# Fitting an antibody to a charged surface of 6-phosphogluconate dehydrogenase

A helix crowded with glutamates is an awkward thing to bind, because its carboxylates are comfortable in water and a partner must pay for any it buries. Such a helix and its flanking loops formed the site on this target, 6-phosphogluconate dehydrogenase from Enterobacterales.

Target sequence: MSKQQIGVVGMAVMGRNLALNIESRGYTVSIFNRSREKTEEVVAENPDKKLVPYYTVKEFVESLETPRRILLMVKAGAGTDAAIDP

Starting antibody Fv: VH: QVQLQQSGPRLVRPSQTLSLTCAISGDSVSNTYGSGSWIRQSPSRGLEWLGRTFRSRSWIDDYAVSVKSRITVNPDTSRNQFTLQLNSVTPEDTALYYCARRQLRTRRRPRYSYYWGQGTLVTVSS VL: QSALTQPASVSGSPGQSITISCTGTSSDIGDNDSVSWYQQHPDKAPKVLLYEVNKRQSGVSSRFSGSKSGNTASLTISGLQAEDQADYHCSSYTDNNERVFGGGTKLTVL

A model of the two together, with the target as the first chain:
Amino acid sequence: MSKQQIGVVGMAVMGRNLALNIESRGYTVSIFNRSREKTEEVVAENPDKKLVPYYTVKEFVESLETPRRILLMVKAGAGTDAAIDP
Amino acid sequence: QVQLQQSGPRLVRPSQTLSLTCAISGDSVSNTYGSGSWIRQSPSRGLEWLGRTFRSRSWIDDYAVSVKSRITVNPDTSRNQFTLQLNSVTPEDTALYYCARRQLRTRRRPRYSYYWGQGTLVTVSS
Amino acid sequence: QSALTQPASVSGSPGQSITISCTGTSSDIGDNDSVSWYQQHPDKAPKVLLYEVNKRQSGVSSRFSGSKSGNTASLTISGLQAEDQADYHCSSYTDNNERVFGGGTKLTVL
Repeated sequence: MSKQQIGVVGMAVMGRNLALNIESRGYTVSIFNRSREKTEEVVAENPDKKLVPYYTVKEFVESLETPRRILLMVKAGAGTDAAIDP
Repeated sequence: QVQLQQSGPRLVRPSQTLSLTCAISGDSVSNTYGSGSWIRQSPSRGLEWLGRTFRSRSWIDDYAVSVKSRITVNPDTSRNQFTLQLNSVTPEDTALYYCARRQLRTRRRPRYSYYWGQGTLVTVSS
Repeated sequence: QSALTQPASVSGSPGQSITISCTGTSSDIGDNDSVSWYQQHPDKAPKVLLYEVNKRQSGVSSRFSGSKSGNTASLTISGLQAEDQADYHCSSYTDNNERVFGGGTKLTVL
């Protein structure tokens, strides 16, 4: 069983940089993007990093420990949103 | 280096299933981050992407909404090929069908190579 | 149906530069960097020129370059040559995990 402590949604430049920053601090990071090609790109670029790709919302959510920590790096507002779901 | 060889029927009757095969040489269908896709071309609709299968930790399939209820793209690792199955065809499915392969060449600074099959003209008619 | 809009035709003289546009929505083009460009000569399969907006496929001349601004991607062909006369297609991978194509542009070299 390997559930991750944190997940990042959105793999554009800012989201992938956030995921890499969190990984550099010692975490294994679940990653997801609506466009699967973006997620494929991030993993291909970072073969030695502890980034775990998921390709459906269900698999991504189920990969996280509870309470879930999810950082949303999506286009709307160009900001970071965090959500915790017990 | 990579070559794609298509095979399959040229004539299919309405309501039947269209099955096409894309054999790969110079690459393995199961290579991680590789994908196999099907695209068709007709005068009325131009190029139309139908779907793909992609290898990650498992096989991930994506299909065009317009055909999602009728399409399956399957890898076959033992024969190093991938297939198209399109059910319940109509004359509107008449087209030149291509398979295509994306191959990951290098990591860290990823480069991809893209290859297309020769095309298979499929006519759907009585 | 073409989800992406391309001009139906473009022409140029040898040695000139031409640009072909490919316009979609933010979900089709603006929010992602998955635009590809293809060259297709008569009776031939399409050949990938560029992927991920501006990355050239191995073996493709540096005369072909790509860019994106807002919801419009562009293919630029510099130093136009007779053999560049062909159909050119764009595509993009959308947020709905579909690849969609433009309607194609016929390039005539005069």

Every statement about binding here came from a prediction, and the structures too were computed rather than measured. Residues are numbered sequentially along each chain, without an antibody numbering scheme. Each variant was made from the running best and compared with it, beginning with a starting design that could not be placed reliably on the target.

## Heavy-chain F54R

Heavy-chain F54R was predicted to weaken binding and was dropped. It exchanged an aromatic ring in CDR-H2 for a flexible cation. That might seem a natural match for an acidic surface, but neither version had a dependable pose from which to read an explanation.

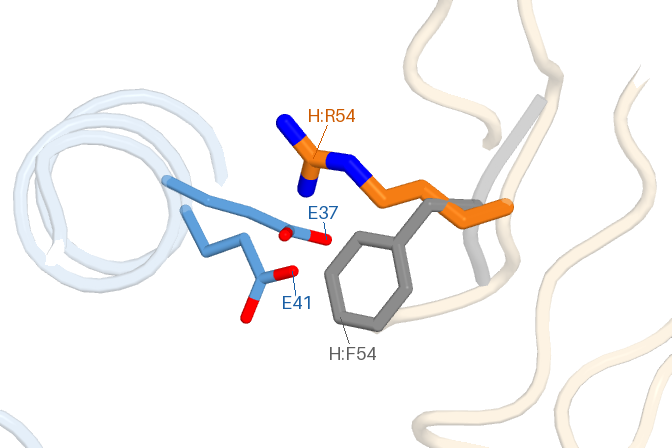
Heavy-chain F54R near target E37 and E41, with the old binder laid onto the new pose; close-ups show old side chains in gray, new ones in orange and target residues in blue. In every panel, a dashed line is a polar contact in that particular model; the text follows the consensus of the predictions, so the two can differ.

## Light-chain E52D and Y93R

With light-chain E52D and Y93R, predicted affinity decreased. One shortened an acid in CDR-L2, and the other replaced a CDR-L3 ring with a positive charge. The pose remained uncertain and their effects could not be separated, so the starting design stood.

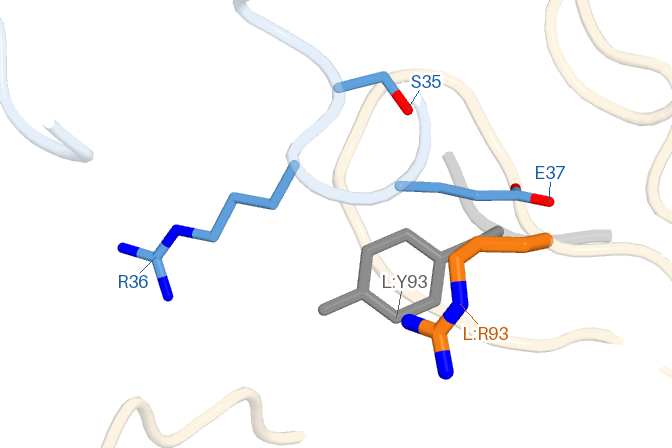
Light-chain Y93R with target S35, R36 and E37.

## Light-chain N32D

Light-chain N32D gave a poorer predicted binder and was set aside. Turning this CDR-L1 amide into a carboxylate added negative charge with little change in shape. Repulsion from the target's acids was conceivable, but no trustworthy contacts were available to support that idea.

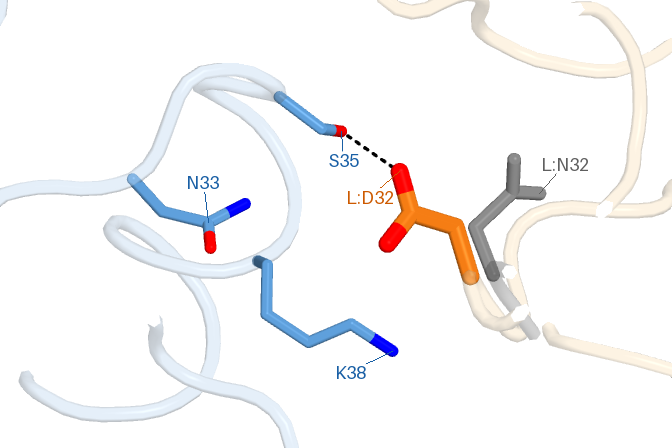
Light-chain N32D with target N33, S35 and K38.

## Heavy-chain R109L

Heavy-chain R109L was predicted to strengthen binding, and this variant became the running best. The antibody now took up a credible pose, although the leucine made no persistent contact with the target. Removing a charge from the arginine-rich CDR-H3 may have eased repulsion within the loop, which would be an indirect benefit.

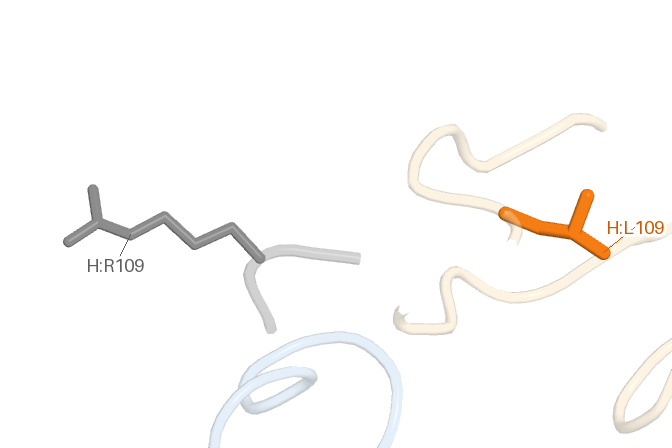
Heavy-chain R109L, with the old binder laid onto the new pose and no target residue near enough to draw.

## Heavy-chain G36W and R107N

Together, heavy-chain G36W and R107N were expected to enhance affinity greatly, and both were carried forward. Position 36 in CDR-H1 had no regular target contact as either glycine or tryptophan. In CDR-H3, the old arginine had grazed target P47 and D48, whereas the asparagine brushed target A44, E45 and P47.

The more telling changes lay elsewhere. The backbone of heavy-chain D61 gained a hydrogen bond to target R36, heavy-chain R111 formed a salt bridge with target E45, and heavy-chain Y112 hydrogen-bonded to target E41. Light-chain E52 also no longer sat near the like charge of target E45. The pair probably reseated the surrounding loops, though neither substitution could be credited alone.

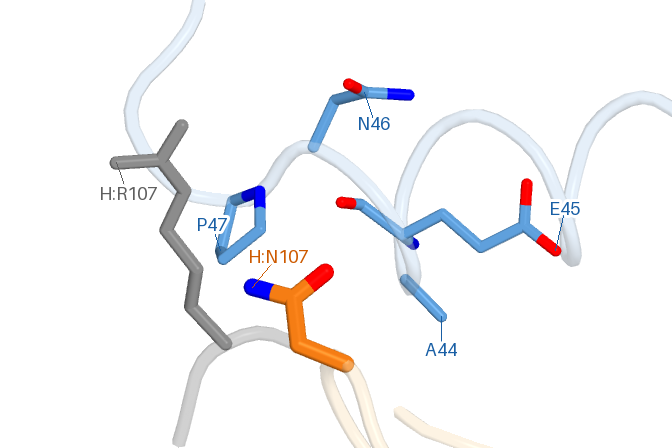
Heavy-chain R107N near target A44, E45, N46 and P47, with the old binder laid onto the new pose.

## Heavy-chain I60D and light-chain D95E

Predicted affinity decreased sharply with heavy-chain I60D and light-chain D95E, and neither was kept. The CDR-H2 isoleucine had rested against target R36 and Y55, while the CDR-L3 aspartate only skimmed target R34 and S35. Afterward the pose was unreliable. Replacing a hydrophobic packing group with a short, strongly hydrated acid seemed the likelier cause, even with an arginine nearby, but it was never tested separately.

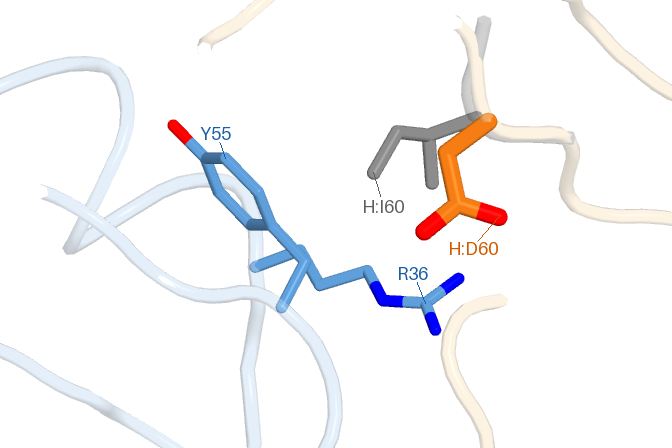
Heavy-chain I60D near target R36 and Y55, with the variant laid onto the earlier design's pose.

## Heavy-chain F54Y and L104Q

Heavy-chain F54Y with L104Q made a much poorer predicted binder, which was discarded. The phenylalanine had lain against target E40 and Y55, and the CDR-H3 leucine against target E40, E41 and A44. The variant had no convincing placement. Even an acidic helix offers nonpolar surface, in glutamate methylenes and alanine methyls, and both substitutions added polarity where such packing may have mattered.

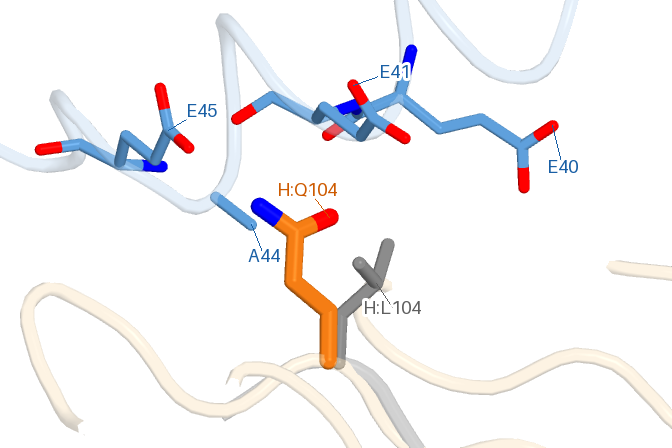
Heavy-chain L104Q near target E40, E41, A44 and E45, with the variant laid onto the earlier design's pose.

## Heavy-chain R102S and L104G

The CDR-H3 pair of heavy-chain R102S and L104G was predicted to diminish binding severely and went no further. Serine lacked the charge and reach for the arginine's salt bridge to target E37, and glycine had nothing to replace the leucine's packing on the helix. Either loss, or a more flexible loop, could explain why the pose became uncertain.

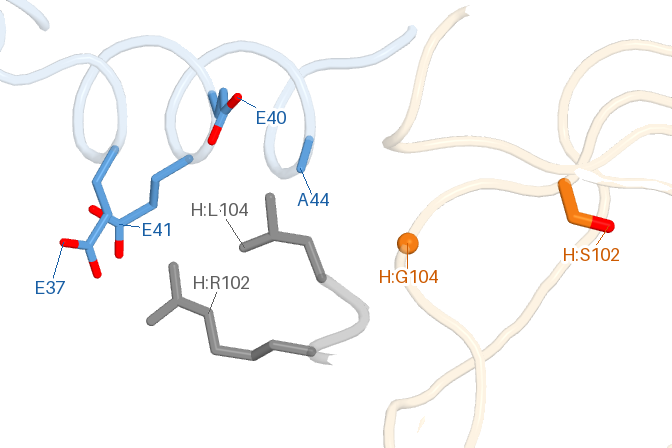
Heavy-chain L104G and R102S with target E37, E40, E41 and A44.

## Heavy-chain S56K

On its own, heavy-chain S56K was expected to reduce affinity greatly, so serine stayed. This small CDR-H2 residue had fitted against target Y55, and with lysine no dependable pose emerged. The spot probably had too little room for a long, charged side chain, however acidic the neighboring helix was.

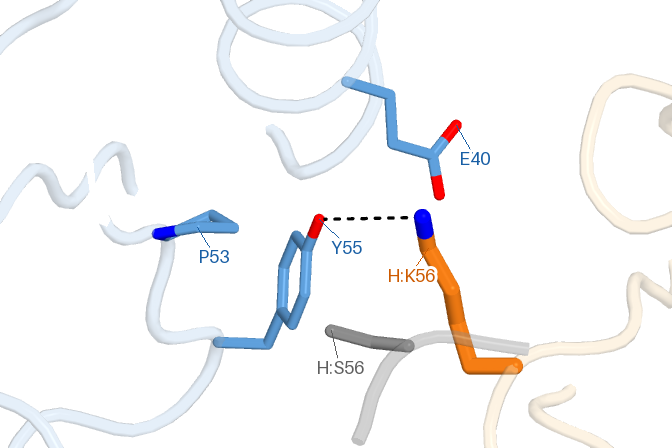
Heavy-chain S56K with target E40, P53 and Y55.

## Heavy-chain R57P

Heavy-chain R57P brought a large decrease in predicted affinity and was rejected. The arginine had hydrogen-bonded to the backbone of target P53 and leaned on target Y54. Proline kept no lasting contact, and the backbone hydrogen bond from heavy-chain D61 to target R36 also disappeared. That more distant loss suggested that proline's constrained backbone had disturbed CDR-H2 more widely.

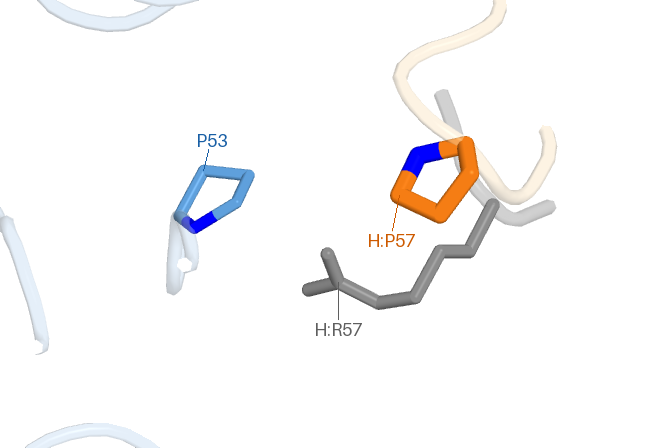
Heavy-chain R57P near target P53, with the old binder laid onto the new pose.

## Heavy-chain S113L and light-chain K55E

Heavy-chain S113L and light-chain K55E were predicted to boost binding, and both entered the running best. Neither position, in CDR-H3 and CDR-L2 respectively, touched the target consistently before or after. The salt bridge to target E45, however, passed from heavy-chain R111 to heavy-chain R105. This hinted at a rearranged CDR-H3, but the contacts did not establish why the pair helped or which substitution mattered.

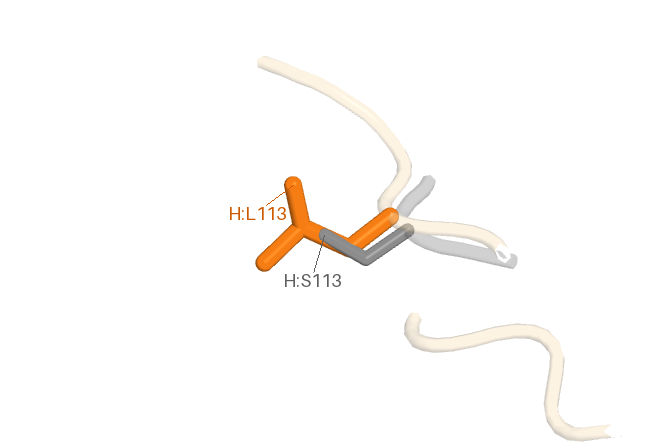
Heavy-chain S113L, with no target residue near enough to draw.

## Heavy-chain I60L and light-chain D95Q

Heavy-chain I60L with light-chain D95Q left predicted affinity about the same, and the running best was unchanged. Leucine covered target Y55 as isoleucine had, consistent with a tolerance for different hydrophobic shapes. Where the aspartate had only grazed target R34 and S35, the glutamine packed against R34 and made a backbone hydrogen bond to it. Those added contacts brought no evident net benefit.

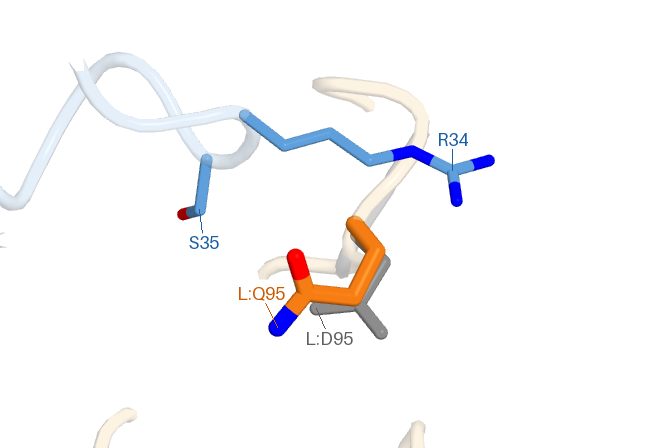
Light-chain D95Q with target R34 and S35.

## Light-chain N97L

Light-chain N97L was predicted to weaken binding drastically and was not retained. The CDR-L3 asparagine had hydrogen-bonded to the backbone of target R34 and R36 while packing against R36. Leucine is similar in size but has no side-chain donor or acceptor, and the variant lost its well-defined pose. The amide therefore appeared to be an anchor that bulk alone could not replace.

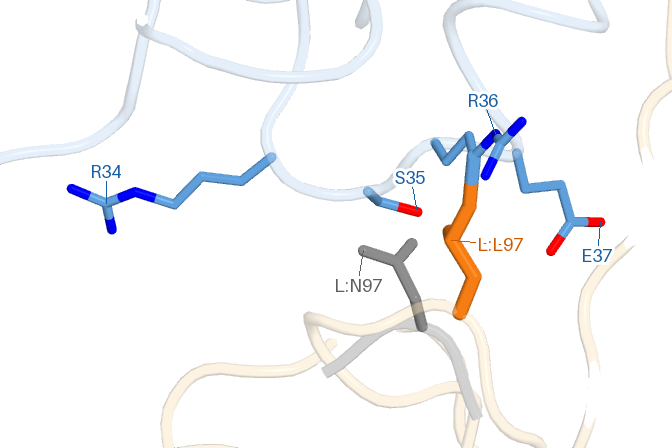
Light-chain N97L with target R34, S35, R36 and E37.

## Heavy-chain I60Y

Heavy-chain I60Y was neither a better nor a poorer predicted binder, so isoleucine remained. Tyrosine preserved the packing on target Y55 and reached target E59, adding both packing and a hydrogen bond there. Heavy-chain F54 also came to rest on target R36. The cost of taking polar groups out of water may have offset these additions.

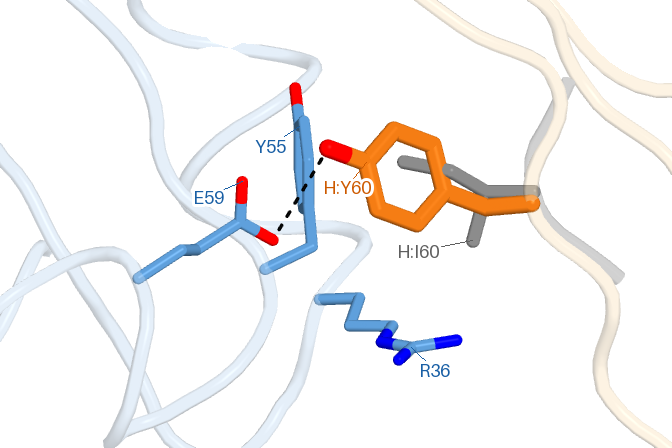
Heavy-chain I60Y with target R36, Y55 and E59.

## Heavy-chain F54Y and S56I

Combining heavy-chain F54Y and S56I was expected to reduce affinity steeply, and the pair was dropped. Both original residues had packed against target Y55. The antibody now adopted a different pose, with the tyrosine lacking a stable contact and the isoleucine against target V43, A44 and P47. Extra bulk may have crowded CDR-H2 out of its seat, although either substitution could have been responsible.

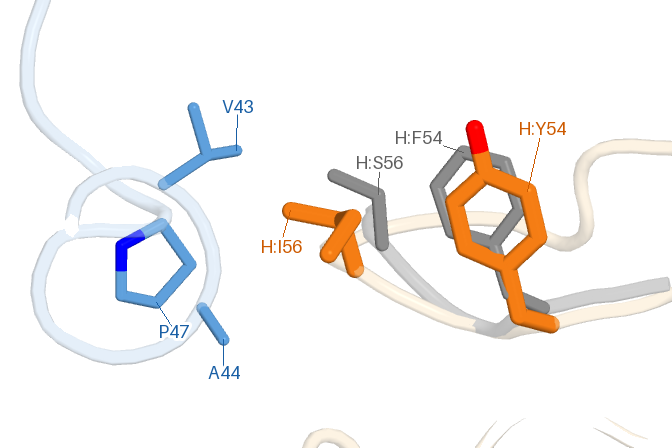
Heavy-chain S56I and F54Y with target V43, A44 and P47, the old binder laid onto the new pose.

## Light-chain S34N

Predicted affinity was essentially unchanged by light-chain S34N, which was not adopted. The CDR-L1 serine had made only glancing contact with target E37 and E41. Asparagine hydrogen-bonded to target E37, and heavy-chain R52 gained a salt bridge to the same residue. That carboxylate was already paired with heavy-chain R102 and light-chain R99, so further partners may have had little to add.

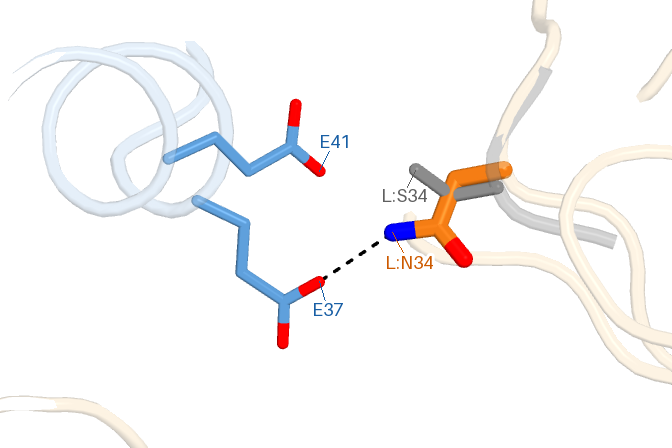
Light-chain S34N with target E37 and E41.

## The resulting design

The best design overall carried heavy-chain G36W, R107N, R109L and S113L with light-chain K55E, and it was a far better predicted binder than the start.

Final sequences: VH: QVQLQQSGPRLVRPSQTLSLTCAISGDSVSNTYGSWSWIRQSPSRGLEWLGRTFRSRSWIDDYAVSVKSRITVNPDTSRNQFTLQLNSVTPEDTALYYCARRQLRTNRLPRYLYYWGQGTLVTVSS VL: QSALTQPASVSGSPGQSITISCTGTSSDIGDNDSVSWYQQHPDKAPKVLLYEVNERQSGVSSRFSGSKSGNTASLTISGLQAEDQADYHCSSYTDNNERVFGGGTKLTVL

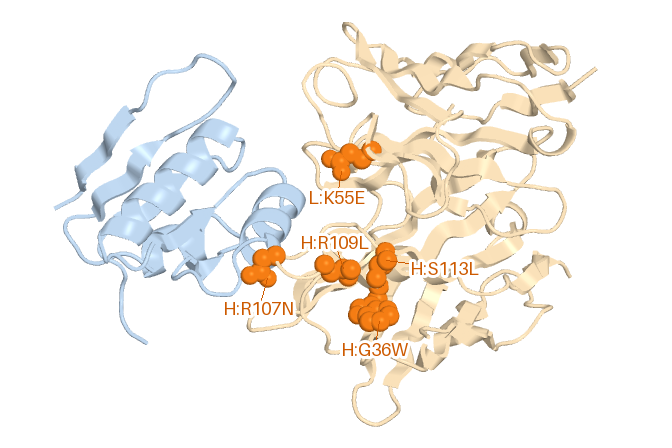
The whole final complex, with the target in pale blue, the binder in pale orange and side chains that differ from the start as orange spheres.

## What this target wants from a binder

On the helix, the predictions favored well-placed arginines around a nonpolar contact. Heavy-chain R102 and light-chain R99 paired with target E37, heavy-chain R52 with target E40, and heavy-chain R105 with target E45, while heavy-chain Y112 hydrogen-bonded to target E41. Heavy-chain L104, Y33 and T106 packed around target A44, and heavy-chain N107 met target P47. Several of these contacts were modelled but never probed by substitution.

Around target Y55, the models favored phenylalanine at heavy-chain 54, a small serine at 56 and an uncharged packing residue at 60, where isoleucine, leucine and tyrosine all appeared to serve. The target's exposed backbone was best met by hydrogen-bonding side chains, with heavy-chain R57 at target P53 and light-chain N97 at target R34 and R36. Target R36 was also held by the backbone of heavy-chain D61 and a salt bridge from heavy-chain D62.

The predictions argued against lysine at heavy-chain 56, proline at heavy-chain 57 and leucine at light-chain 97. Paired substitutions cast less certain doubt on tyrosine at heavy-chain 54, aspartate at heavy-chain 60 and the removal of heavy-chain R102 or L104. Neither extra positive charge nor extra hydrogen bonds guaranteed an increase in predicted affinity. What the predictions favored was keeping the central contacts intact while changing residues at or behind the edge of the interface, which probably influenced how the loops met the target.